# Changing a nanobody against glycine cleavage protein H

A tyrosine stands out from a strand of glycine cleavage system protein H from Niastella, offering a binder both an aromatic face and a hydroxyl. This run began with a nanobody modelled against that site.

Target: MSKSKFVKRDLYYTNDHEWIDYQGSVAYVGICEFKLKGIKQVHQMLFPEMLGVMKKGEVIATIHYEDYKISIHMPVDGKIVSINEALLPEGNNLLLTQPENNGWVALIVPSQPYERKGLLQPEQYRIFTKRKF

Starting nanobody: QVQLQESGGGLVQPGGSLRLSCAASGDVDSIRRMGWYRQSPGKQRELVATIMSNGNTAHVYSVKGRFTISRENAKNAWYLQMNSLKPEDTGVYYCHAFDSSRRESWGQGTQVTVSS

Backbone model:
Amino acid sequence: MSKSKFVKRDLYYTNDHEWIDYQGSVAYVGICEFKLKGIKQVHQMLFPEMLGVMKKGEVIATIHYEDYKISIHMPVDGKIVSINEALLPEGNNLLLTQPENNGWVALIVPSQPYERKGLLQPEQYRIFTKRKF
Amino acid sequence: QVQLQESGGGLVQPGGSLRLSCAASGDVDSIRRMGWYRQSPGKQRELVATIMSNGNTAHVYSVKGRFTISRENAKNAWYLQMNSLKPEDTGVYYCHAFDSSRRESWGQGTQVTVSS
């Protein structure tokens, strides 16, 4: 029973509410629902044009909402090899409705395979978000 | 562990199309992600496209709009439709599986050559 639940995803988190799902030599990156609380509609997602290696903490996407914006940051050193173009159409709800699965933001190749330094494990992240409330 | 076998490579003119196939056998229910990688002459093996067990796909920038990864669940088969091929797409294409125990499995590779 419990063993089947341990094999679904290999998730780690930043203190700025990015998630990373390791898939061997590549990883999916997105933003946690927690960071999106109170947002009723995303006007637009903007991505920088990138062809090279990015450092942990660099902005990889910007969520535009009303007159505000929220930045999504690179969770580890690596290279962005794809973005989720389903997020590009103005007014789409995918990011708000499925931020932690189909609303992934970027596919990356970490500079160090399976780099996890400074990231939170799922239980650590759950505790982290509860203490903020 | 899974076993993977590619097919469909060959010689094609620039602008042409090929469809690569990957047949999986063994512990196929453990697969979390399938992918296509390629190794071009003088370069390291690189990701081309991925598909997760939930059906989500992603394609690297250099092939977006030209290549499409897909899955046929009934046959445990995955495909890479390659359209508008360029000489830069020349290389050995590998099917790759990543499983729930974080093991990686690779096919033998299939040669794709794009030349006039």
């Amino acid at each position: 029973m419990s063993k089947s639940k341990f094999v679904k995803r290999d998730l780690y988190y930043t203190n700025d509410h990015e998630w990373i799902d390791y898939q061997g030599s590549v990883a999916y990156v997105g933003i946690c629902e927690f960071k999106l609380k109170g947002i009723k509609q995303v006007h637009q997602m903007l991505f920088p044009e990138m062809l090279g290696v990015m450092k942990k903490g660099e902005v990889i996407a910007t969520i535009h909402y009303e007159d505000y914006k929220i930045s999504i940051h690179m969770p580890v050193d690596g290279k962005i090899v794809s973005i989720n173009e389903a997020l590009l159409p103005e007014g789409n709800n995918l990011l708000l409705t499925q931020p932690e699965n189909n609303g992934w933001v970027a596919l990356i190749v970490p500079s160090q395979p399976y780099e996890r330094k400074g990231l939170l494990q799922p239980e650590q992240y759950r505790i982290f978000t509860k203490r903020k409330f | 562990q899974v076993q993977l076998q590619e097919s469909g490579g060959g010689l094609v003119q620039p602008g042409g199309s090929l469809r690569l196939s990957c047949a999986a056998s063994g512990d196929v229910d453990s697969i979390r992600r399938m992918g296509w990688y390629r190794q071009s002459p003088g370069k390291q093996r690189e990701l081309v496209a991925t598909i997760m067990s939930n059906g989500n796909t992603a394609h690297v920038y250099s092939v977006k709009g030209r290549f499409t990864i897909s899955r046929e669940n009934a046959k445990n088969a995955w495909y890479l439709q390659m359209n508008s091929l360029k000489p830069e797409d020349t290389g050995v294409y590998y099917c790759h599986a990543f499983d729930s125990s974080r093991r990686e499995s690779w096919g033998q590779g299939t040669q794709v050559t794009v030349s006039s």

Computation supplied every structure and every shift in binding, and no measurement confirmed them. A script made each candidate from the template, the best design so far. Numbering runs sequentially along each chain, without an antibody scheme.

## Met52→Asn

Met52, in the nanobody's CDR2, packed against that tyrosine, the target's Tyr28. Swapping it gave a predicted loss. The candidate could not be placed reliably, perhaps because a short polar side chain covered the ring poorly in this setting.

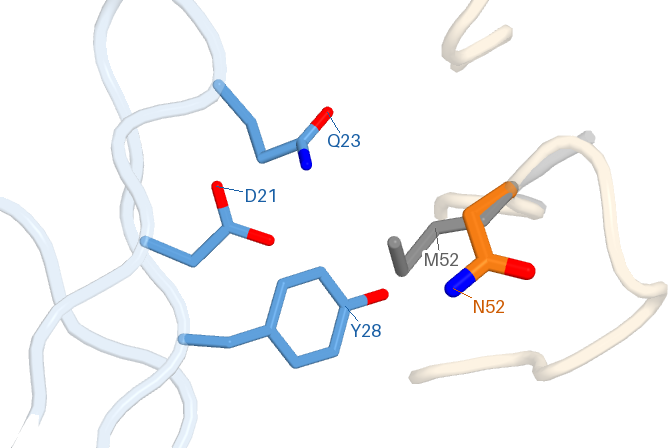
Met52→Asn overlaid on the template's pose near Gln23 and Tyr28, with the old side chain gray, the new orange and target residues blue. Dashes in these pictures mark polar contacts in a single prediction; the text counts only contacts that most of the models share.

## Arg32→Lys + Thr57→Arg + Arg102→Leu

Arg32 in CDR1 formed a salt bridge with target Asp21, hydrogen-bonded to Lys8's backbone and packed on Arg9. Thr57 in CDR2 grazed target Tyr28 and Trp104. Arg102 in CDR3 paired with target Asp10 and engaged Tyr114. Predicted affinity was far lower, with no dependable pose. Disturbing both charge pairs may have contributed.

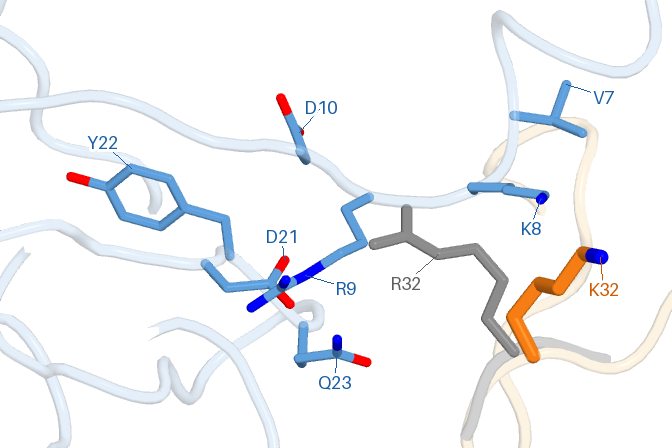
Arg32→Lys overlaid on the template's pose near target Lys8, Arg9 and Asp21.

## Arg32→Trp + Ser100→Ile + Arg102→Leu

Both arginines were replaced again, along with CDR3's Ser100, which had no steady contact. The result was a large predicted loss and an uncertain pose. Neither tryptophan nor leucine can pair with an aspartate.

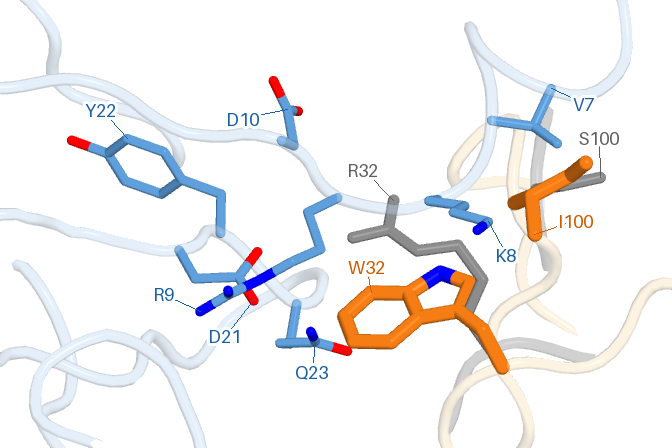
Arg32→Trp and Ser100→Ile overlaid on the template's pose near target Lys8, Asp10 and Asp21.

## Arg32→Lys + Asn56→Ile

Arg32 reached target Asp21, while Asn56 in CDR2 hydrogen-bonded to target Asn102. The pair of changes was predicted to be harmful. Isoleucine cannot make that hydrogen bond, but without a clear pose the cause stayed open.

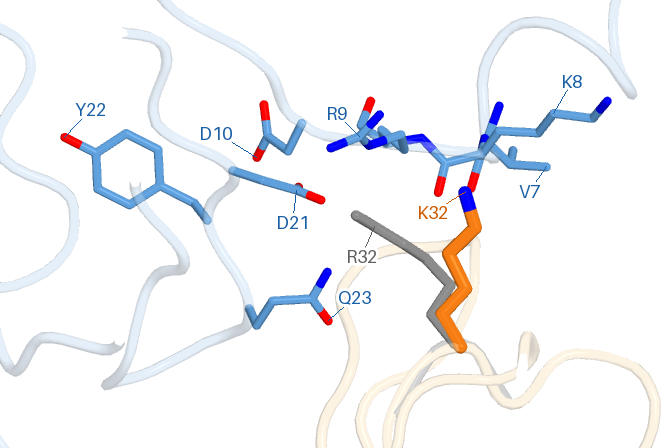
Arg32→Lys overlaid on the template's pose near target Val7, Lys8 and Asp21.

## Met52→Leu + Ser100→Arg

Met52 lay on target Tyr28, and Ser100 had no regular partner. By the model, this candidate was less likely to bind. No convincing complex emerged to show whether leucine's branching or the added charge mattered.

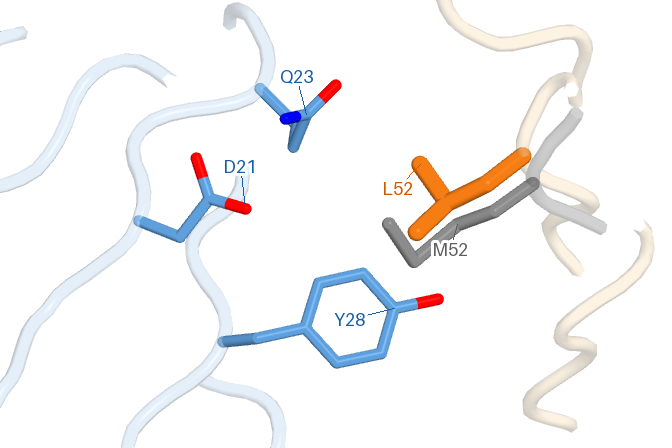
Met52→Leu near target Asp21, Gln23 and Tyr28.

## Arg33→Thr + Arg102→Ile

Arg33 in CDR1 packed on target Gln23 and hydrogen-bonded to its backbone, while Arg102 held target Asp10. Predicted affinity fell sharply, and the pose became unreliable. The short, uncharged replacements may have fallen short of those partners.

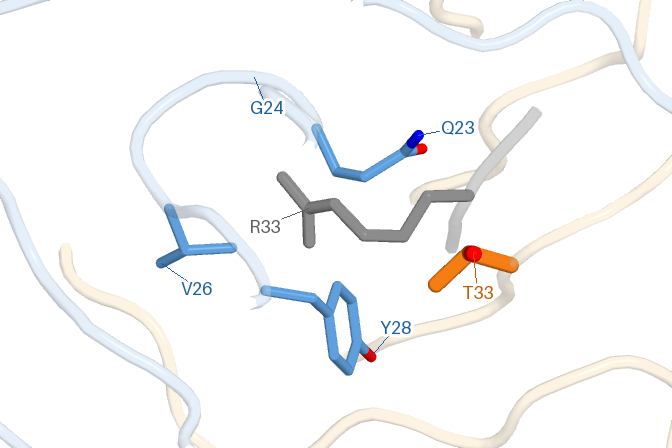
Arg33→Thr near target Gln23, Val26 and Tyr28.

## Asn56→Thr + Arg102→Met

Asn56 bonded to target Asn102, and the nanobody's Arg102 to target Asp10 and Tyr114. A large predicted loss followed, without a settled pose. Methionine is long like arginine, but lacks its charge and hydrogen-bond donors.

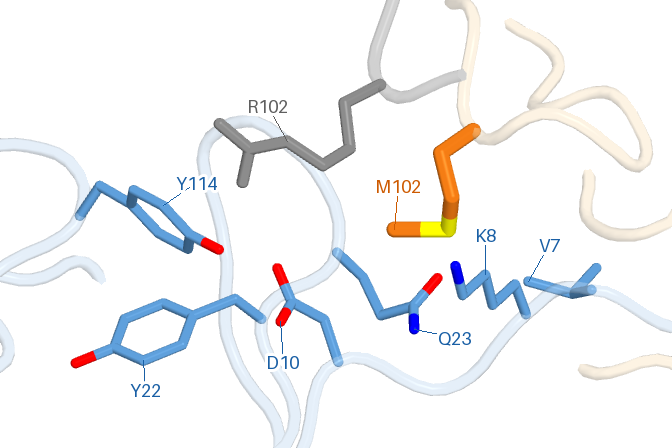
Arg102→Met near target Asp10 and Tyr114.

## Arg32→Lys + Arg102→His

The arginines facing target Asp21 and Asp10 both gave way to other polar residues. Predicted affinity was lower, and placement was uncertain. Histidine, shorter and mostly neutral, may be a poor partner for Asp10.

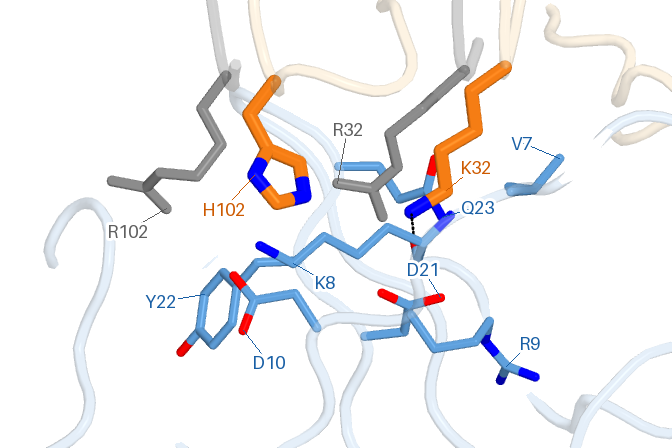
Arg32→Lys and Arg102→His near target Asp10 and Asp21.

## Phe98→Asn

Phe98 in CDR3 rested on target Gln23 and Gly24. This change was predicted to be harmful and left no trustworthy pose. Glycine exposes flat backbone, which a ring probably covers better than a small amide.

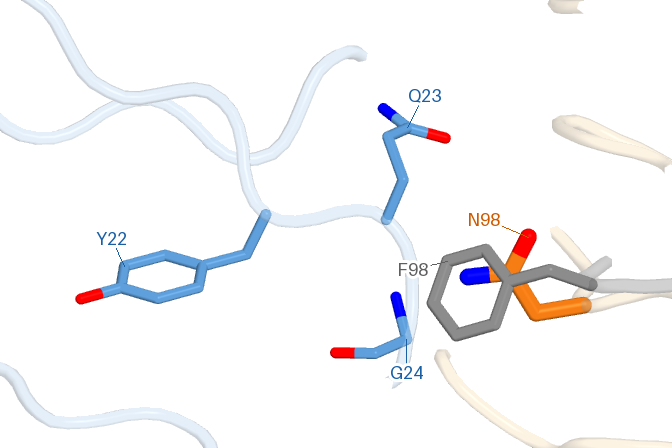
Phe98→Asn near target Gln23 and Gly24.

## Arg32→Tyr + Asn56→Tyr + Ala58→Ser

Arg32 paired with target Asp21, Asn56 bonded to target Asn102, and CDR2's Ala58 packed on target Trp104. The model made this candidate much less likely to bind. The new rings might have crowded the interface, but there was no firm pose to check.

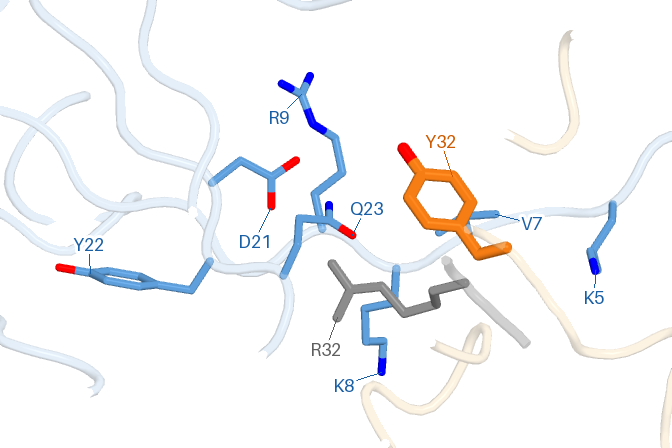
Arg32→Tyr near target Lys8, Arg9 and Asp21.

## Ser53→Trp

Ser53 in CDR2 made no lasting contact with the target. Replacing it brought a large predicted gain, and the candidate became the template.

Trp53 packed on target Val7, probably burying hydrophobic surface that serine could not reach. Nanobody Arg33 gained packing on target Tyr28, and Glu104 on Gly24. The gain came despite lost hydrogen bonds from nanobody Thr50 and Lys64, and Arg102 sitting near the like charge of target Lys8.

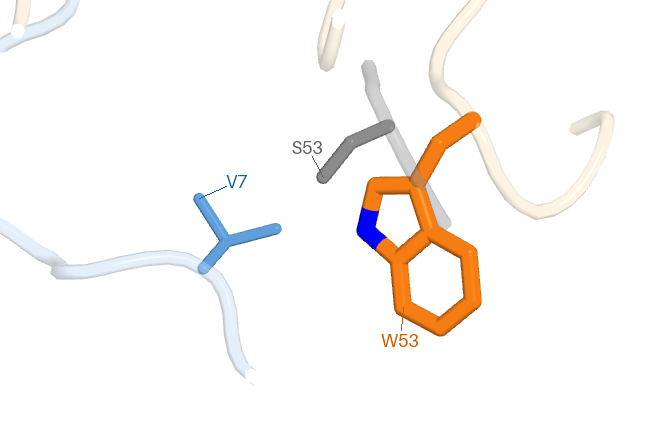
Ser53→Trp beside target Val7.

## Asn56→Ser + Phe98→Tyr + Glu104→Asp

Asn56 now only brushed target Asn102 and Trp104. Phe98 covered target Gln23 and Gly24, and CDR3's Glu104 also touched Gly24. Predicted affinity was far lower. With no credible pose, the conservative changes could not be told apart.

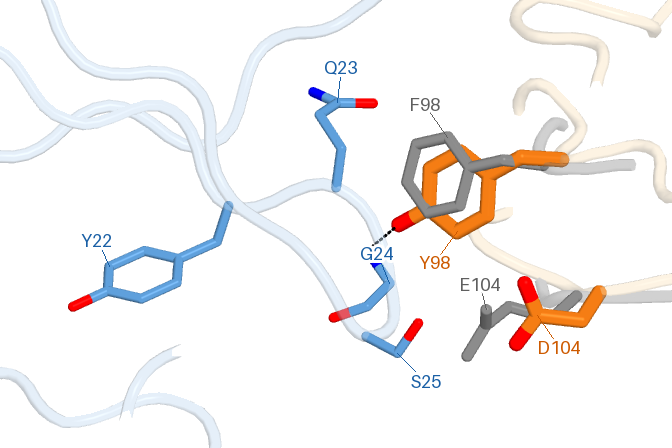
Phe98→Tyr and Glu104→Asp near target Gln23, Gly24 and Ser25.

## Phe98→Tyr

Here only the ring on target Gln23 and Gly24 changed, acquiring a hydroxyl. That sufficed for a large predicted loss and an unresolved pose. The hydroxyl may have lacked room among this template's side chains.

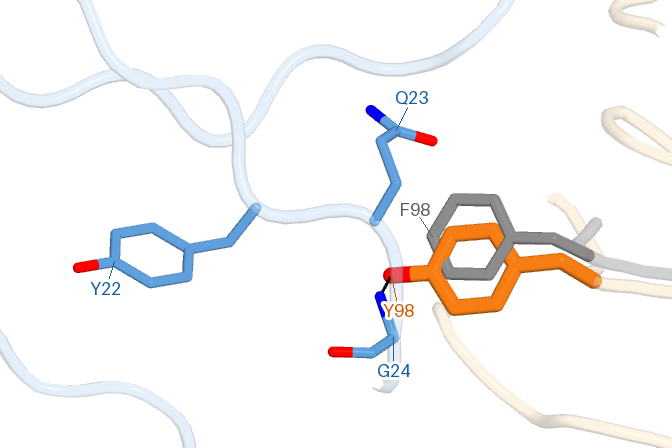
Phe98→Tyr near target Tyr22, Gln23 and Gly24.

## Arg32→Gln + Asn56→Ser

In this template, Arg32 packed on target Val7 and bonded to Ser4's backbone, no longer pairing with Asp21. Asn56 still made only glancing contact. Together the changes were predicted to be helpful, and both were kept.

Gln32 packed on target Val7 and Lys8 and hydrogen-bonded to Lys8's backbone. Ser56 bonded to target Trp104, and nanobody Asp29's backbone to target Lys5. A neutral amide plausibly suits this lysine-rich loop, though either change could have driven the gain.

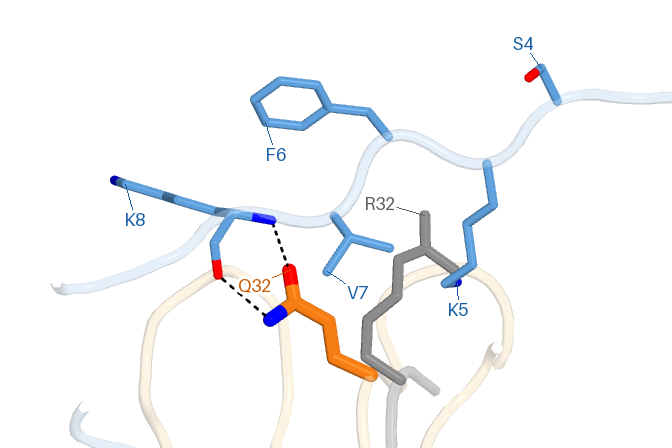
Arg32→Gln near target Ser4, Val7 and Lys8.

## Phe98→Asn

Phe98 still lay across target Gln23 and Gly24. Asparagine here was predicted to be very harmful. It scarcely reached either residue, and nanobody Arg33 lost its packing on target Gln23 and Tyr28, suggesting that the ring also supported its neighbour.

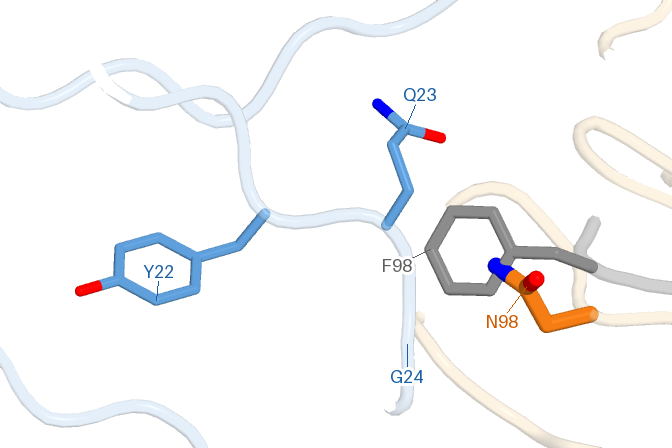
Phe98→Asn beside target Tyr22, Gln23 and Gly24.

## Arg33→Val

Arg33 hydrogen-bonded to target Gln23's backbone and side chain, and packed on Gln23 and Tyr28. Predicted affinity dropped steeply. Val33 kept only the Gln23 packing and was probably too short to reach Tyr28. Nanobody Glu104 also lost a bond to target Ser25's backbone.

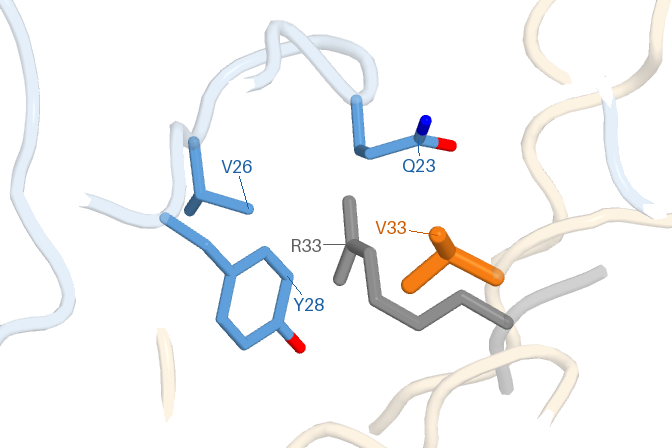
Arg33→Val near target Gln23 and Tyr28.

## Arg33→Leu + Met52→Asn + Phe98→Tyr

Arg33 spanned target Gln23 and Tyr28, Met52 touched Tyr28, and Phe98 covered Gln23 and Gly24. The combination gave a predicted gain and became the template.

Leu33 and Asn52 both packed on Tyr28, while Tyr98 kept the ring's contacts. Nanobody Trp53 spread onto Gln23 and Tyr28, and Gln32 bonded to Gln23. Asn52 and Tyr98 had each been predicted losses alone in earlier templates, so context evidently mattered. Perhaps the smaller residues at 33 and 52 made room for the rings.

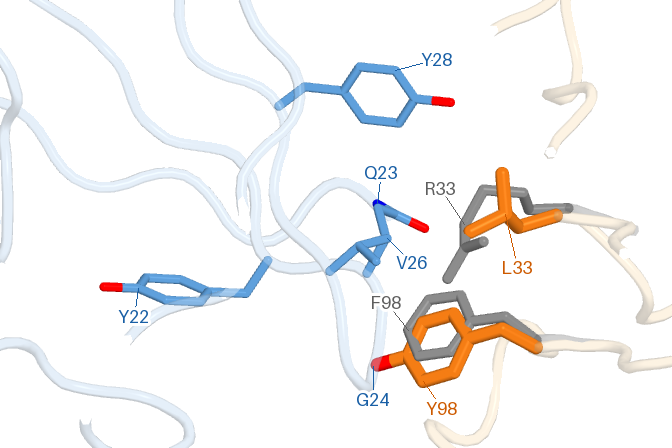
Arg33→Leu and Phe98→Tyr near target Gln23, Gly24 and Tyr28.

## Leu33→Arg + Trp53→Ile + Tyr98→Phe

Leu33 touched target Tyr28, Trp53 spanned Val7, Arg9, Gln23 and Tyr28, and Tyr98 covered Gln23 and Gly24. By the model, the candidate was less likely to bind, so the template stayed.

Arg33 regained its bonds to Gln23 and Phe98 packed as before, but Ile53 found no steady partner. Nanobody Gln32 lost its hydrogen bonds, and Asn52 left Tyr28. Losing the broad indole is the likeliest cause, though it was not tested alone.

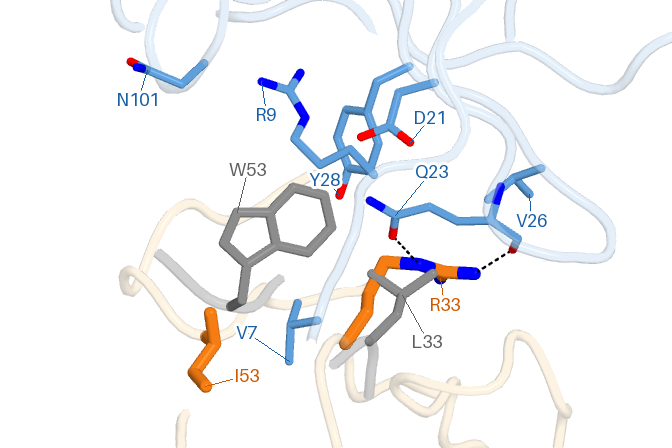
Leu33→Arg and Trp53→Ile near target Val7, Arg9, Gln23 and Tyr28.

## The final design

The best design carried Arg32→Gln + Arg33→Leu + Met52→Asn + Ser53→Trp + Asn56→Ser + Phe98→Tyr. Its modelled interface was confident, and its predicted affinity was far higher than at the start.

Final nanobody: QVQLQESGGGLVQPGGSLRLSCAASGDVDSIQLMGWYRQSPGKQRELVATINWNGSTAHVYSVKGRFTISRENAKNAWYLQMNSLKPEDTGVYYCHAYDSSRRESWGQGTQVTVSS

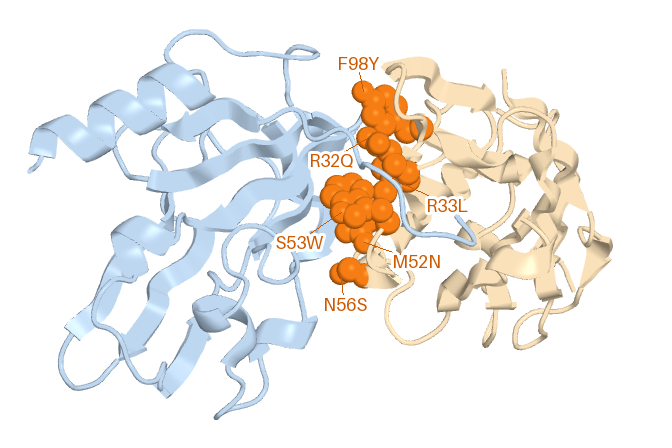
The final complex, with the target pale blue, the nanobody pale orange and changed side chains as orange spheres.

## What this target wants

The predictions favor tryptophan at nanobody position 53, bridging target Val7, Arg9, Gln23 and Tyr28. They also favor a ring at 98 over target Gln23 and Gly24, with tyrosine succeeding only alongside Leu33 and Asn52. Position 33 appears to need enough reach for target Tyr28, as leucine or arginine provided.

Around this core, the predictions favor small or neutral hydrogen bonders: Gln32 against the target's Lys8 backbone and Ser56 against its Trp104. Nanobody Arg102 and framework Lys64 supplied salt bridges to target Asp10 and Glu85. Every candidate replacing Arg102 was a predicted loss, though each carried other changes.

The models argue against shrinking the ring at 53 or 98, placing valine at 33, or assuming that a change will behave the same way once its neighbours differ.